The binder covers a mostly helical patch of the HEAT repeat domain-containing protein from Azospirillum argentinense: two helices, the loop joining them, and a neighbouring stretch from later in the chain.

Target sequence: METLIRLLQTDLSAEDAAEVPAVIKDVSQDNERTAAAAVRLRGMLSKLGKPAHDVAIKVISDIASATAKKFLGL

Starting antibody Fv: VH: EVQLQQSGAELVRPGASVKLSCTASGFTFTKHFMHWVKQRPEQGLEWIGRINPVNGDTEYDPSFQGKATITADTSSNTAYLELSSLTSEDTAVYYCTRESEDTRRAMDYWGQGTSVTVSS VL: DIQMTQSPASLSASVGETVTITCRASGNLYGTVAWYQQKQGKSPQLLVYNTDNLEDGVPSRFSGSGSGTQYSLKINSLQPEDFGSYYCQHTDFAAIVTFGGGTKLEVK

Backbone model:
């Protein structure tokens, strides 16, 4: 969880980086915010450089809920 | 124009603490991680740590855990570095620098540096 | 923990020569390498980010390259203003920043 948070923050602005903990929590759970969090996470992933993006996708595939994976195309 | 203005030189005794400041202007402070870097006389660059000024989240090099404390105040656009239990090994120039928001954690603007001298 | 070795530690060269500075790592850096120039008595300045992207205002005689564990900064046709110290930098995915040990580039 902490490792994924730092990984996602690697190429994000400080403002976007501050949102990451809440987004990851909702993506890892299957709750009413999960779909919106997955969409937000997709936007964050698009800002990352390719090395960070590729590693982030691997970790997200391990921790994301089924609902979140659907919205991320995983 | 982007500026990082650092506080003035410090002459301190061993065992004391010091708090350095770095005031930002010319950019949106909350969009940038702020870093602190140490450079001993005639030596290379040593990363101390960084802060997210939005939420106060910090990360430190393991060798500076317990030595350095980084804080930020968004109302004054200022980052701070506090160094505790000073020894002669802490004699150095300390730079603040901002991380670019989009250049893969490169540090695109640097302050002028603050000289700290620890003498007995 | 990624360990970075920058070489050479010092280098003497003449104006007009081409020089290369190398940064080697104990693990894959994934192209997240930056290069800095520091002139005597001055703050560092960013030259190159993300392996091979020149910062705005940096002369085209500077170029970065590399992949995996080996990265280089090349300076074609050295100018008098290029003498000083150079540092590579990597930031890992845990947000830990590492600088190379530096290369002092001196006039021959």
């Amino acid at each position: 969880m902490e490792t994924l948070i730092r990984l996602l923050q690697t190429d994000l602005s400080a403002e976007d980086a501050a949102e990451v903990p809440a987004v990851i929590k909702d993506v890892s759970q299957d709750n009413e915010r999960t779909a919106a969090a997955a969409v937000r996470l997709r936007g964050m992933l698009s800002k990352l450089g390719k090395p960070a993006h590729d590693v982030a996708i691997k970790v997200i595939s391990d921790i994301a809920s089924a609902t979140a994976k659907k919205f991320l195309g995983l | 124009e982007v500026q990082l203005q650092q506080s003035g030189a410090e002459l301190v005794r061993p065992g004391a603490s010091v708090k350095l400041s770095c005031t930002a202007s010319g950019f949106t402070f909350t969009k940038h991680f702020m870093h602190w870097v140490k450079q001993r006389p005639e030596q290379g660059l040593e990363w101390i740590g960084r802060i997210n000024p939005v939420n106060g989240d910090t990360e430190y090099d393991p060798s500076f855990q317990g030595k350095a404390t980084i804080t930020a105040d968004t109302s004054s656009n200022t980052a701070y570095l506090e160094l505790s239990s000073l020894t002669s090994e802490d004699t150095a120039v300390y730079y603040c620098t901002r991380e670019s928001e989009d250049t893969r954690r490169a540090m695109d603007y640097w302050g002028q540096g603050t000289s700290v001298t620890v003498s007995s | 923990d990624i360990q970075m070795t920058q070489s050479p530690a010092s280098l003497s060269a003449s104006v007009g020569e081409t020089v290369t500075i190398t940064c080697r790592a104990s693990g894959n850096l994934y192209g997240t390498v930056a290069w800095y120039q520091q002139k005597q008595g001055k703050s560092p300045q960013l030259l190159v980010y993300n392996t091979d992207n020149l910062e705005d205002g940096v002369p085209s005689r500077f170029s970065g390259s590399g992949s995996g564990t080996q990265y280089s900064l090349k300076i074609n046709s050295l100018q008098p203003e290029d003498f000083g110290s150079y540092y590579c930098q990597h930031t890992d995915f845990a947000a830990i920043v590492t600088f190379g040990g530096g290369t002092k580039l001196e006039v021959k």

Binder residues are labelled heavy or light and numbered sequentially along each chain. All structures and binding effects here are computed, not measured, and may be mistaken.

## Round 1: light 32

Q: What does glutamate in place of light Thr32 do?

A: It is predicted to be neutral, so threonine stays. This CDR-L1 threonine has no stable contact, and glutamate sits near the target's similarly charged Asp11 at no evident cost.

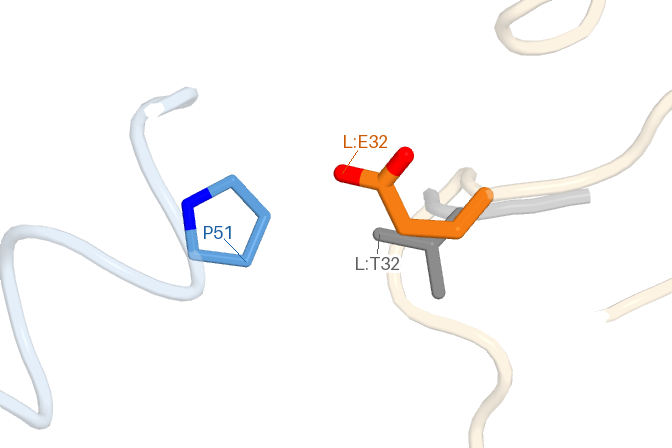
Glutamate in place of light Thr32, with target Pro51; old side chains are gray, new ones orange and target residues blue. These views use one predicted model apiece and draw its polar contacts as dashes; a bond that most other predictions lack is treated as absent in the text.

## Round 2: heavy 57

Q: How does isoleucine in place of heavy Asp57 fare?

A: It scores far below the baseline and is dropped. The CDR-H2 aspartate forms a salt bridge with target Arg6, which isoleucine cannot do. That may explain the loss, though the variant cannot be placed reliably.

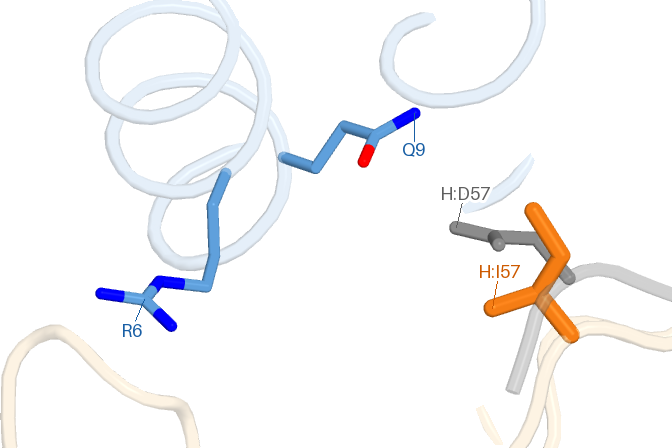
Isoleucine in place of heavy Asp57, with target Arg6 and Gln9.

## Round 3: light 95

Q: What about serine in place of light Ala95?

A: Predicted to be deleterious, it is discarded. Both residues only graze target Arg6 from CDR-L3, so the contacts offer no explanation.

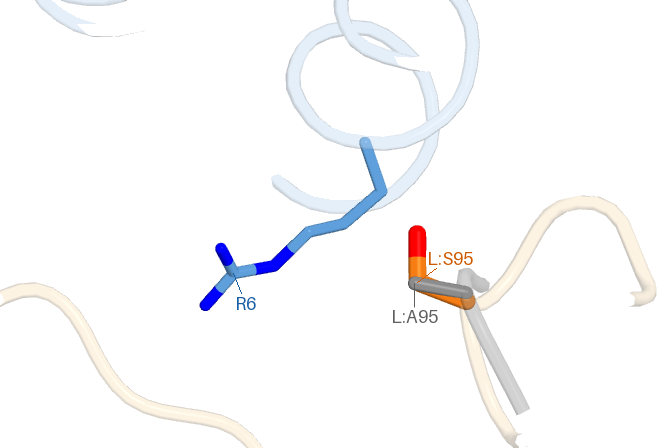
Serine in place of light Ala95, with target Arg6.

## Round 4: heavy 50 and 54

Q: What follows from glutamate in place of heavy Arg50, with leucine in place of heavy Val54?

A: The pair scores far below the baseline and is dropped. In CDR-H2, arginine lies near the target's positive Arg6, while valine rests against target Ala14, Glu15 and Ala18. Leucine might crowd that helix, but the modelled complex is uncertain and neither change is tested alone.

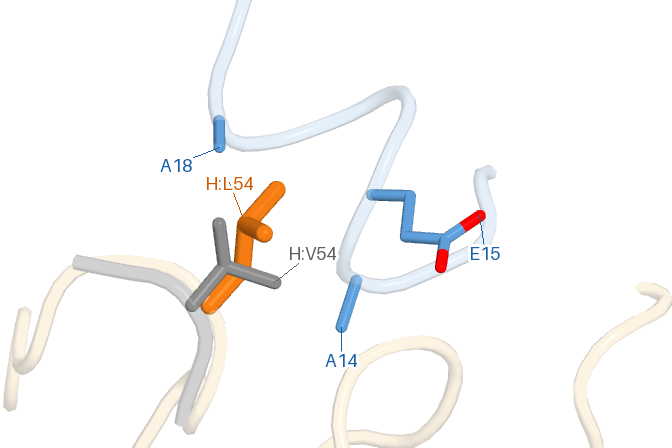
Leucine in place of heavy Val54, overlaid on the earlier pose, with target Ala14, Glu15 and Ala18.

## Round 5: heavy 99 and 104

Q: And arginine in place of heavy Glu99, with lysine in place of heavy Arg104?

A: This pair scores above the baseline and replaces it. In CDR-H3, glutamate only brushes target Thr10, whereas arginine hydrogen-bonds to the target backbone at Gln9, Thr10 and Leu12. Lysine gives up the old arginine's packing and salt bridge with target Asp11.

Elsewhere, heavy Glu101 gains a backbone hydrogen bond with target Ser13, heavy Thr103 settles against target Asp11 and Leu48, and heavy Asp57 loses its salt bridge. Arginine's hydrogen-bond donors plausibly suit exposed backbone carbonyls, but the credit belongs to the pair.

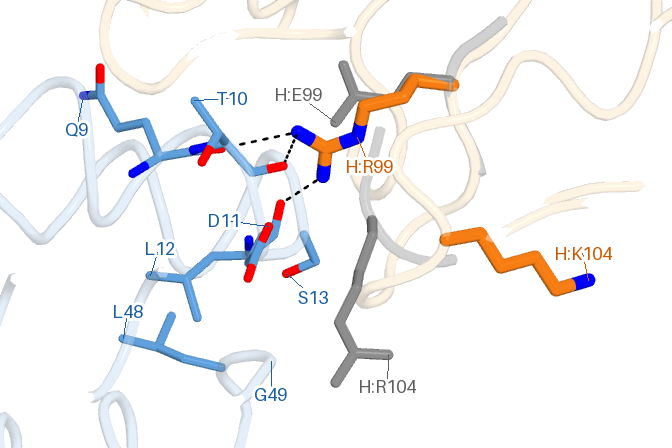
Arginine in place of heavy Glu99 and lysine in place of heavy Arg104, with target Gln9 through Ser13, Leu48 and Gly49.

## Round 6: heavy 59

Q: Does aspartate in place of heavy Glu59 matter?

A: It scores level with the baseline, which stands. Either acid in this CDR-H2 position pairs with target Arg6, suggesting that the shorter reach suffices.

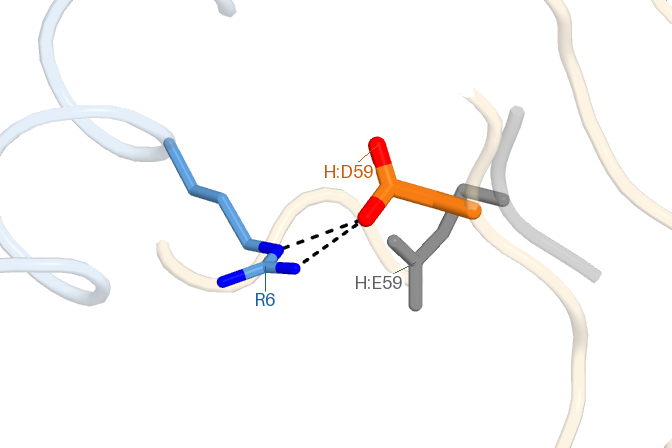
Aspartate in place of heavy Glu59, with target Arg6.

## Round 7: light 94

Q: What happens with glycine in place of light Ala94?

A: The prediction is neutral, and alanine remains. Both hardly reach target Arg6 from CDR-L3, so the methyl group seems to add little.

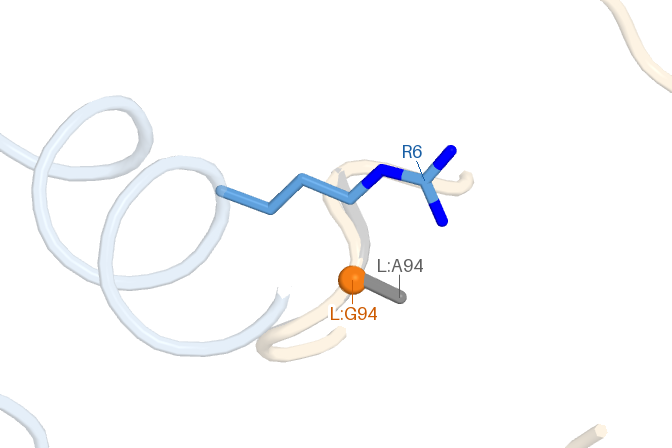
Glycine in place of light Ala94, with target Arg6.

## Round 8: heavy 30 and light 94

Q: How do glutamine in place of heavy Thr30 and aspartate in place of light Ala94 fare together?

A: They score below the baseline and are set aside. In CDR-H1, glutamine keeps threonine's packing and backbone hydrogen bond with target Glu15 but loses the additional hydrogen bond. Aspartate, like alanine, only skims target Arg6. Heavy Phe33 and Arg50 gain contacts with target Gln9. The lost bond may outweigh these, though neither change is isolated.

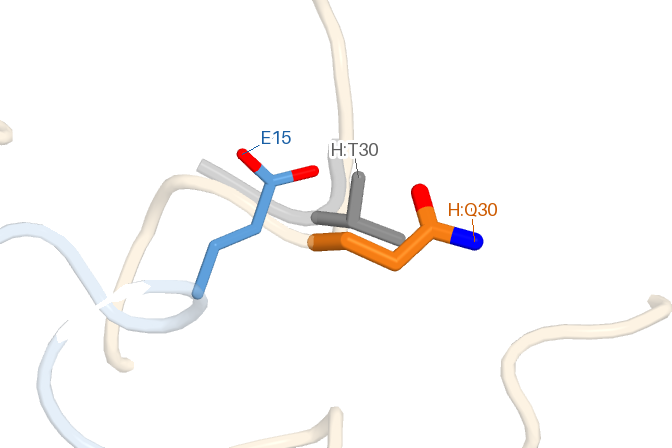
Glutamine in place of heavy Thr30, with target Glu15.

## Round 9: light 95

Q: What does glycine in place of light Ala95 do?

A: It is predicted to be beneficial and joins the baseline. Both residues only graze target Thr10, while heavy Arg105 shifts from hydrogen-bonding with that threonine to packing against it. Given serine's earlier result, smallness or flexibility may help here, but the contacts leave the cause unclear.

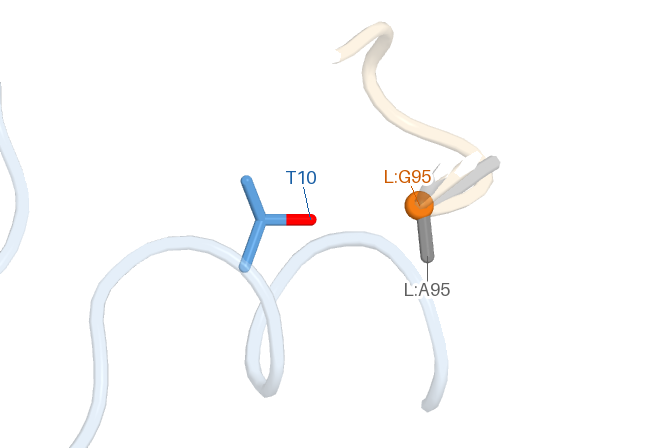
Glycine in place of light Ala95, with target Thr10.

## Round 10: heavy 102

Q: What comes of lysine in place of heavy Asp102?

A: The charge reversal is predicted to be neutral and is not kept. The CDR-H3 aspartate brushes target Asp11; lysine has no lasting contact. Heavy Glu101 loses its backbone bond and heavy Thr103 its packing. Perhaps in compensation, heavy Lys104 meets target Asp11 and heavy Asp57 regains target Arg6, although heavy Arg50 also nears that like charge.

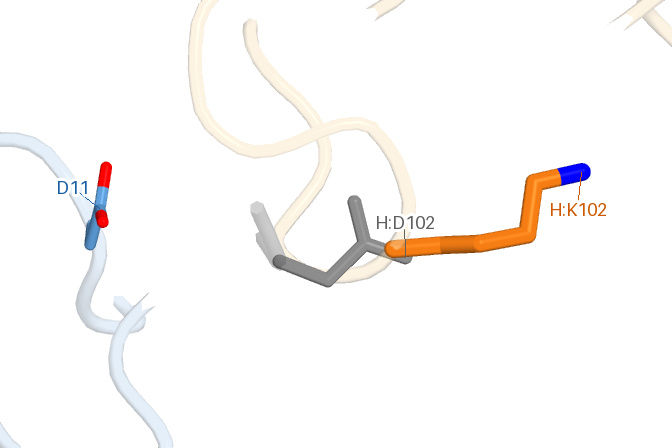
Lysine in place of heavy Asp102, with target Asp11.

## Round 11: light 94

Q: And glutamate in place of light Ala94?

A: It scores about even with the baseline, so alanine stays. Despite its complementary charge, glutamate only skims target Arg6, as alanine does.

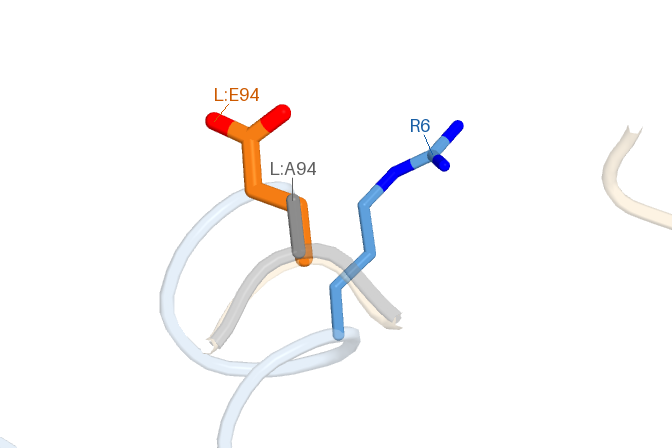
Glutamate in place of light Ala94, with target Arg6.

## Round 12: heavy 102

Q: How does threonine in place of heavy Asp102 compare?

A: Predicted to be neutral, it leaves the baseline unchanged. Both residues scarcely meet target Asp11. With acidic, basic and uncharged residues scoring alike, charge seems unimportant here.

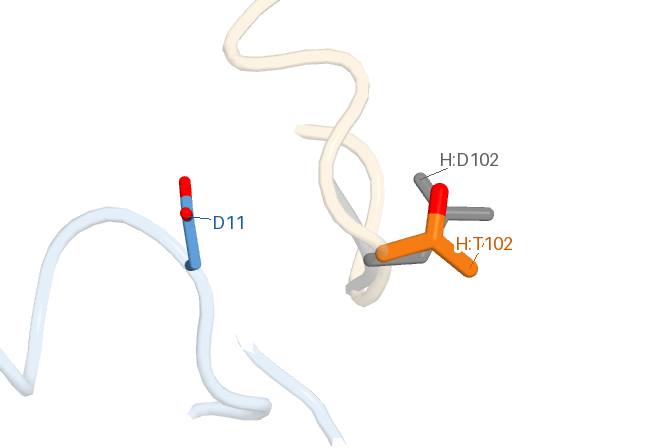
Threonine in place of heavy Asp102, with target Asp11.

## Round 13: heavy 103

Q: What about glutamine in place of heavy Thr103?

A: It scores above the baseline and is carried forward. Glutamine preserves this CDR-H3 position's packing against target Asp11 and Leu48 and extends it to Gly49. The longer polar side chain probably spans these target segments better.

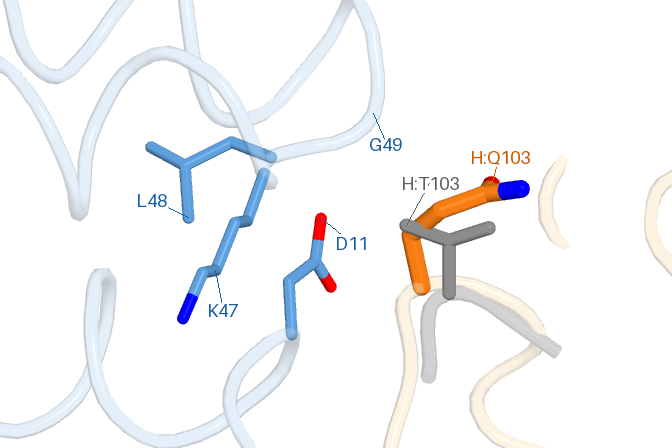
Glutamine in place of heavy Thr103, with target Asp11, Lys47, Leu48 and Gly49.

## Round 14: heavy 32

Q: Does tyrosine in place of heavy His32 make a difference?

A: The change is predicted to be neutral, and histidine remains. Either ring in CDR-H1 makes only glancing contact with target Ala14.

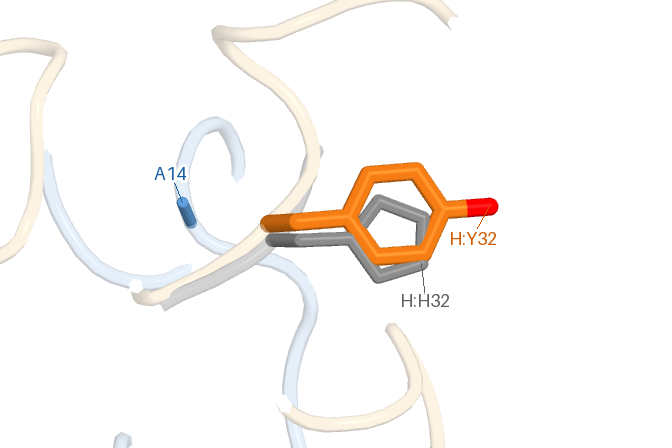
Tyrosine in place of heavy His32, with target Ala14.

## Round 15: heavy 52

Q: What happens with tryptophan in place of heavy Asn52?

A: It is predicted to be strongly deleterious and is dropped. The CDR-H2 asparagine nestles against target Ala14 and hydrogen-bonds to its backbone. A bulky indole probably cannot reproduce that fit, though the variant yields no dependable structure to check.

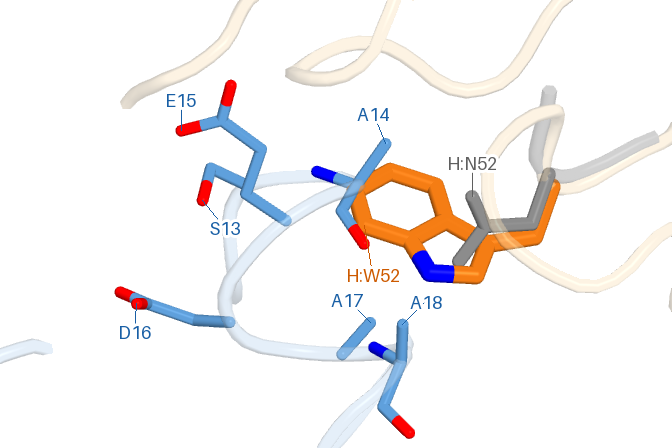
Tryptophan in place of heavy Asn52, overlaid on the earlier pose, with target Ser13 through Ala18.

## Round 16: light 93

Q: How does tryptophan in place of light Phe93 fare?

A: It scores on a par with the baseline, so phenylalanine stays. Both CDR-L3 residues share a backbone hydrogen bond with target Leu7 and lie against target Leu7, Pro51 and Ala52; only phenylalanine also meets Val55. This hydrophobic patch appears to accept either ring.

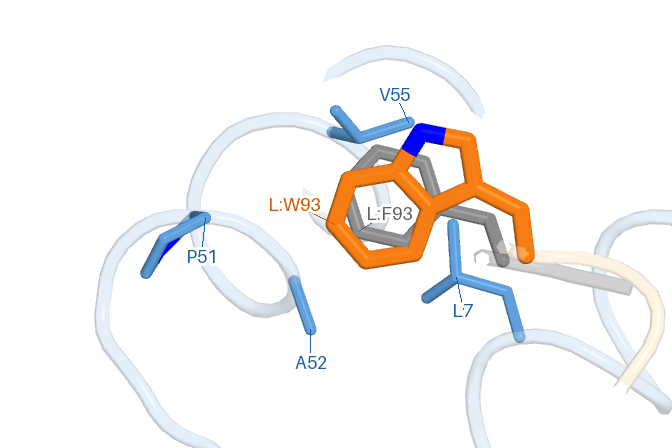
Tryptophan in place of light Phe93, with target Leu7, Pro51, Ala52 and Val55.

## The resulting design

The best design comes from round 13 and scores far above the start, with a confidently predicted interface. It carries heavy Arg99, Gln103 and Lys104, and light Gly95.

Final sequence: VH: EVQLQQSGAELVRPGASVKLSCTASGFTFTKHFMHWVKQRPEQGLEWIGRINPVNGDTEYDPSFQGKATITADTSSNTAYLELSSLTSEDTAVYYCTRRSEDQKRAMDYWGQGTSVTVSS VL: DIQMTQSPASLSASVGETVTITCRASGNLYGTVAWYQQKQGKSPQLLVYNTDNLEDGVPSRFSGSGSGTQYSLKINSLQPEDFGSYYCQHTDFAGIVTFGGGTKLEVK

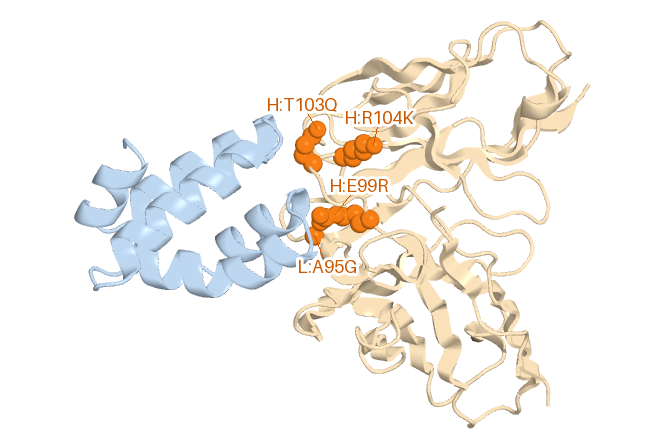
The whole final complex, with the target pale blue, the binder pale orange and side chains that differ from the start as orange spheres.

## What this target wants

Along the target's Gln9 to Ser13, the predictions favor hydrogen bonds to the backbone, supplied by heavy Arg99 (introduced alongside Lys104) and Glu101. Heavy Arg105 pairs with target Asp11, and heavy Gln103 reaches across to target Leu48 and Gly49.

They also favor acids at heavy 57 and 59, both bridging to target Arg6 in the final model, an aromatic ring at light 93 and glycine at light 95. Heavy Thr30, Asn52 and Val54 give a compact fit around target Ala14 and Glu15, while heavy 102 tolerates varied chemistry.

The predictions argue against isoleucine at heavy 57, great bulk at heavy 52 and serine at light 95, and against combining heavy Glu50 with heavy Leu54, or heavy Gln30 with light Asp94.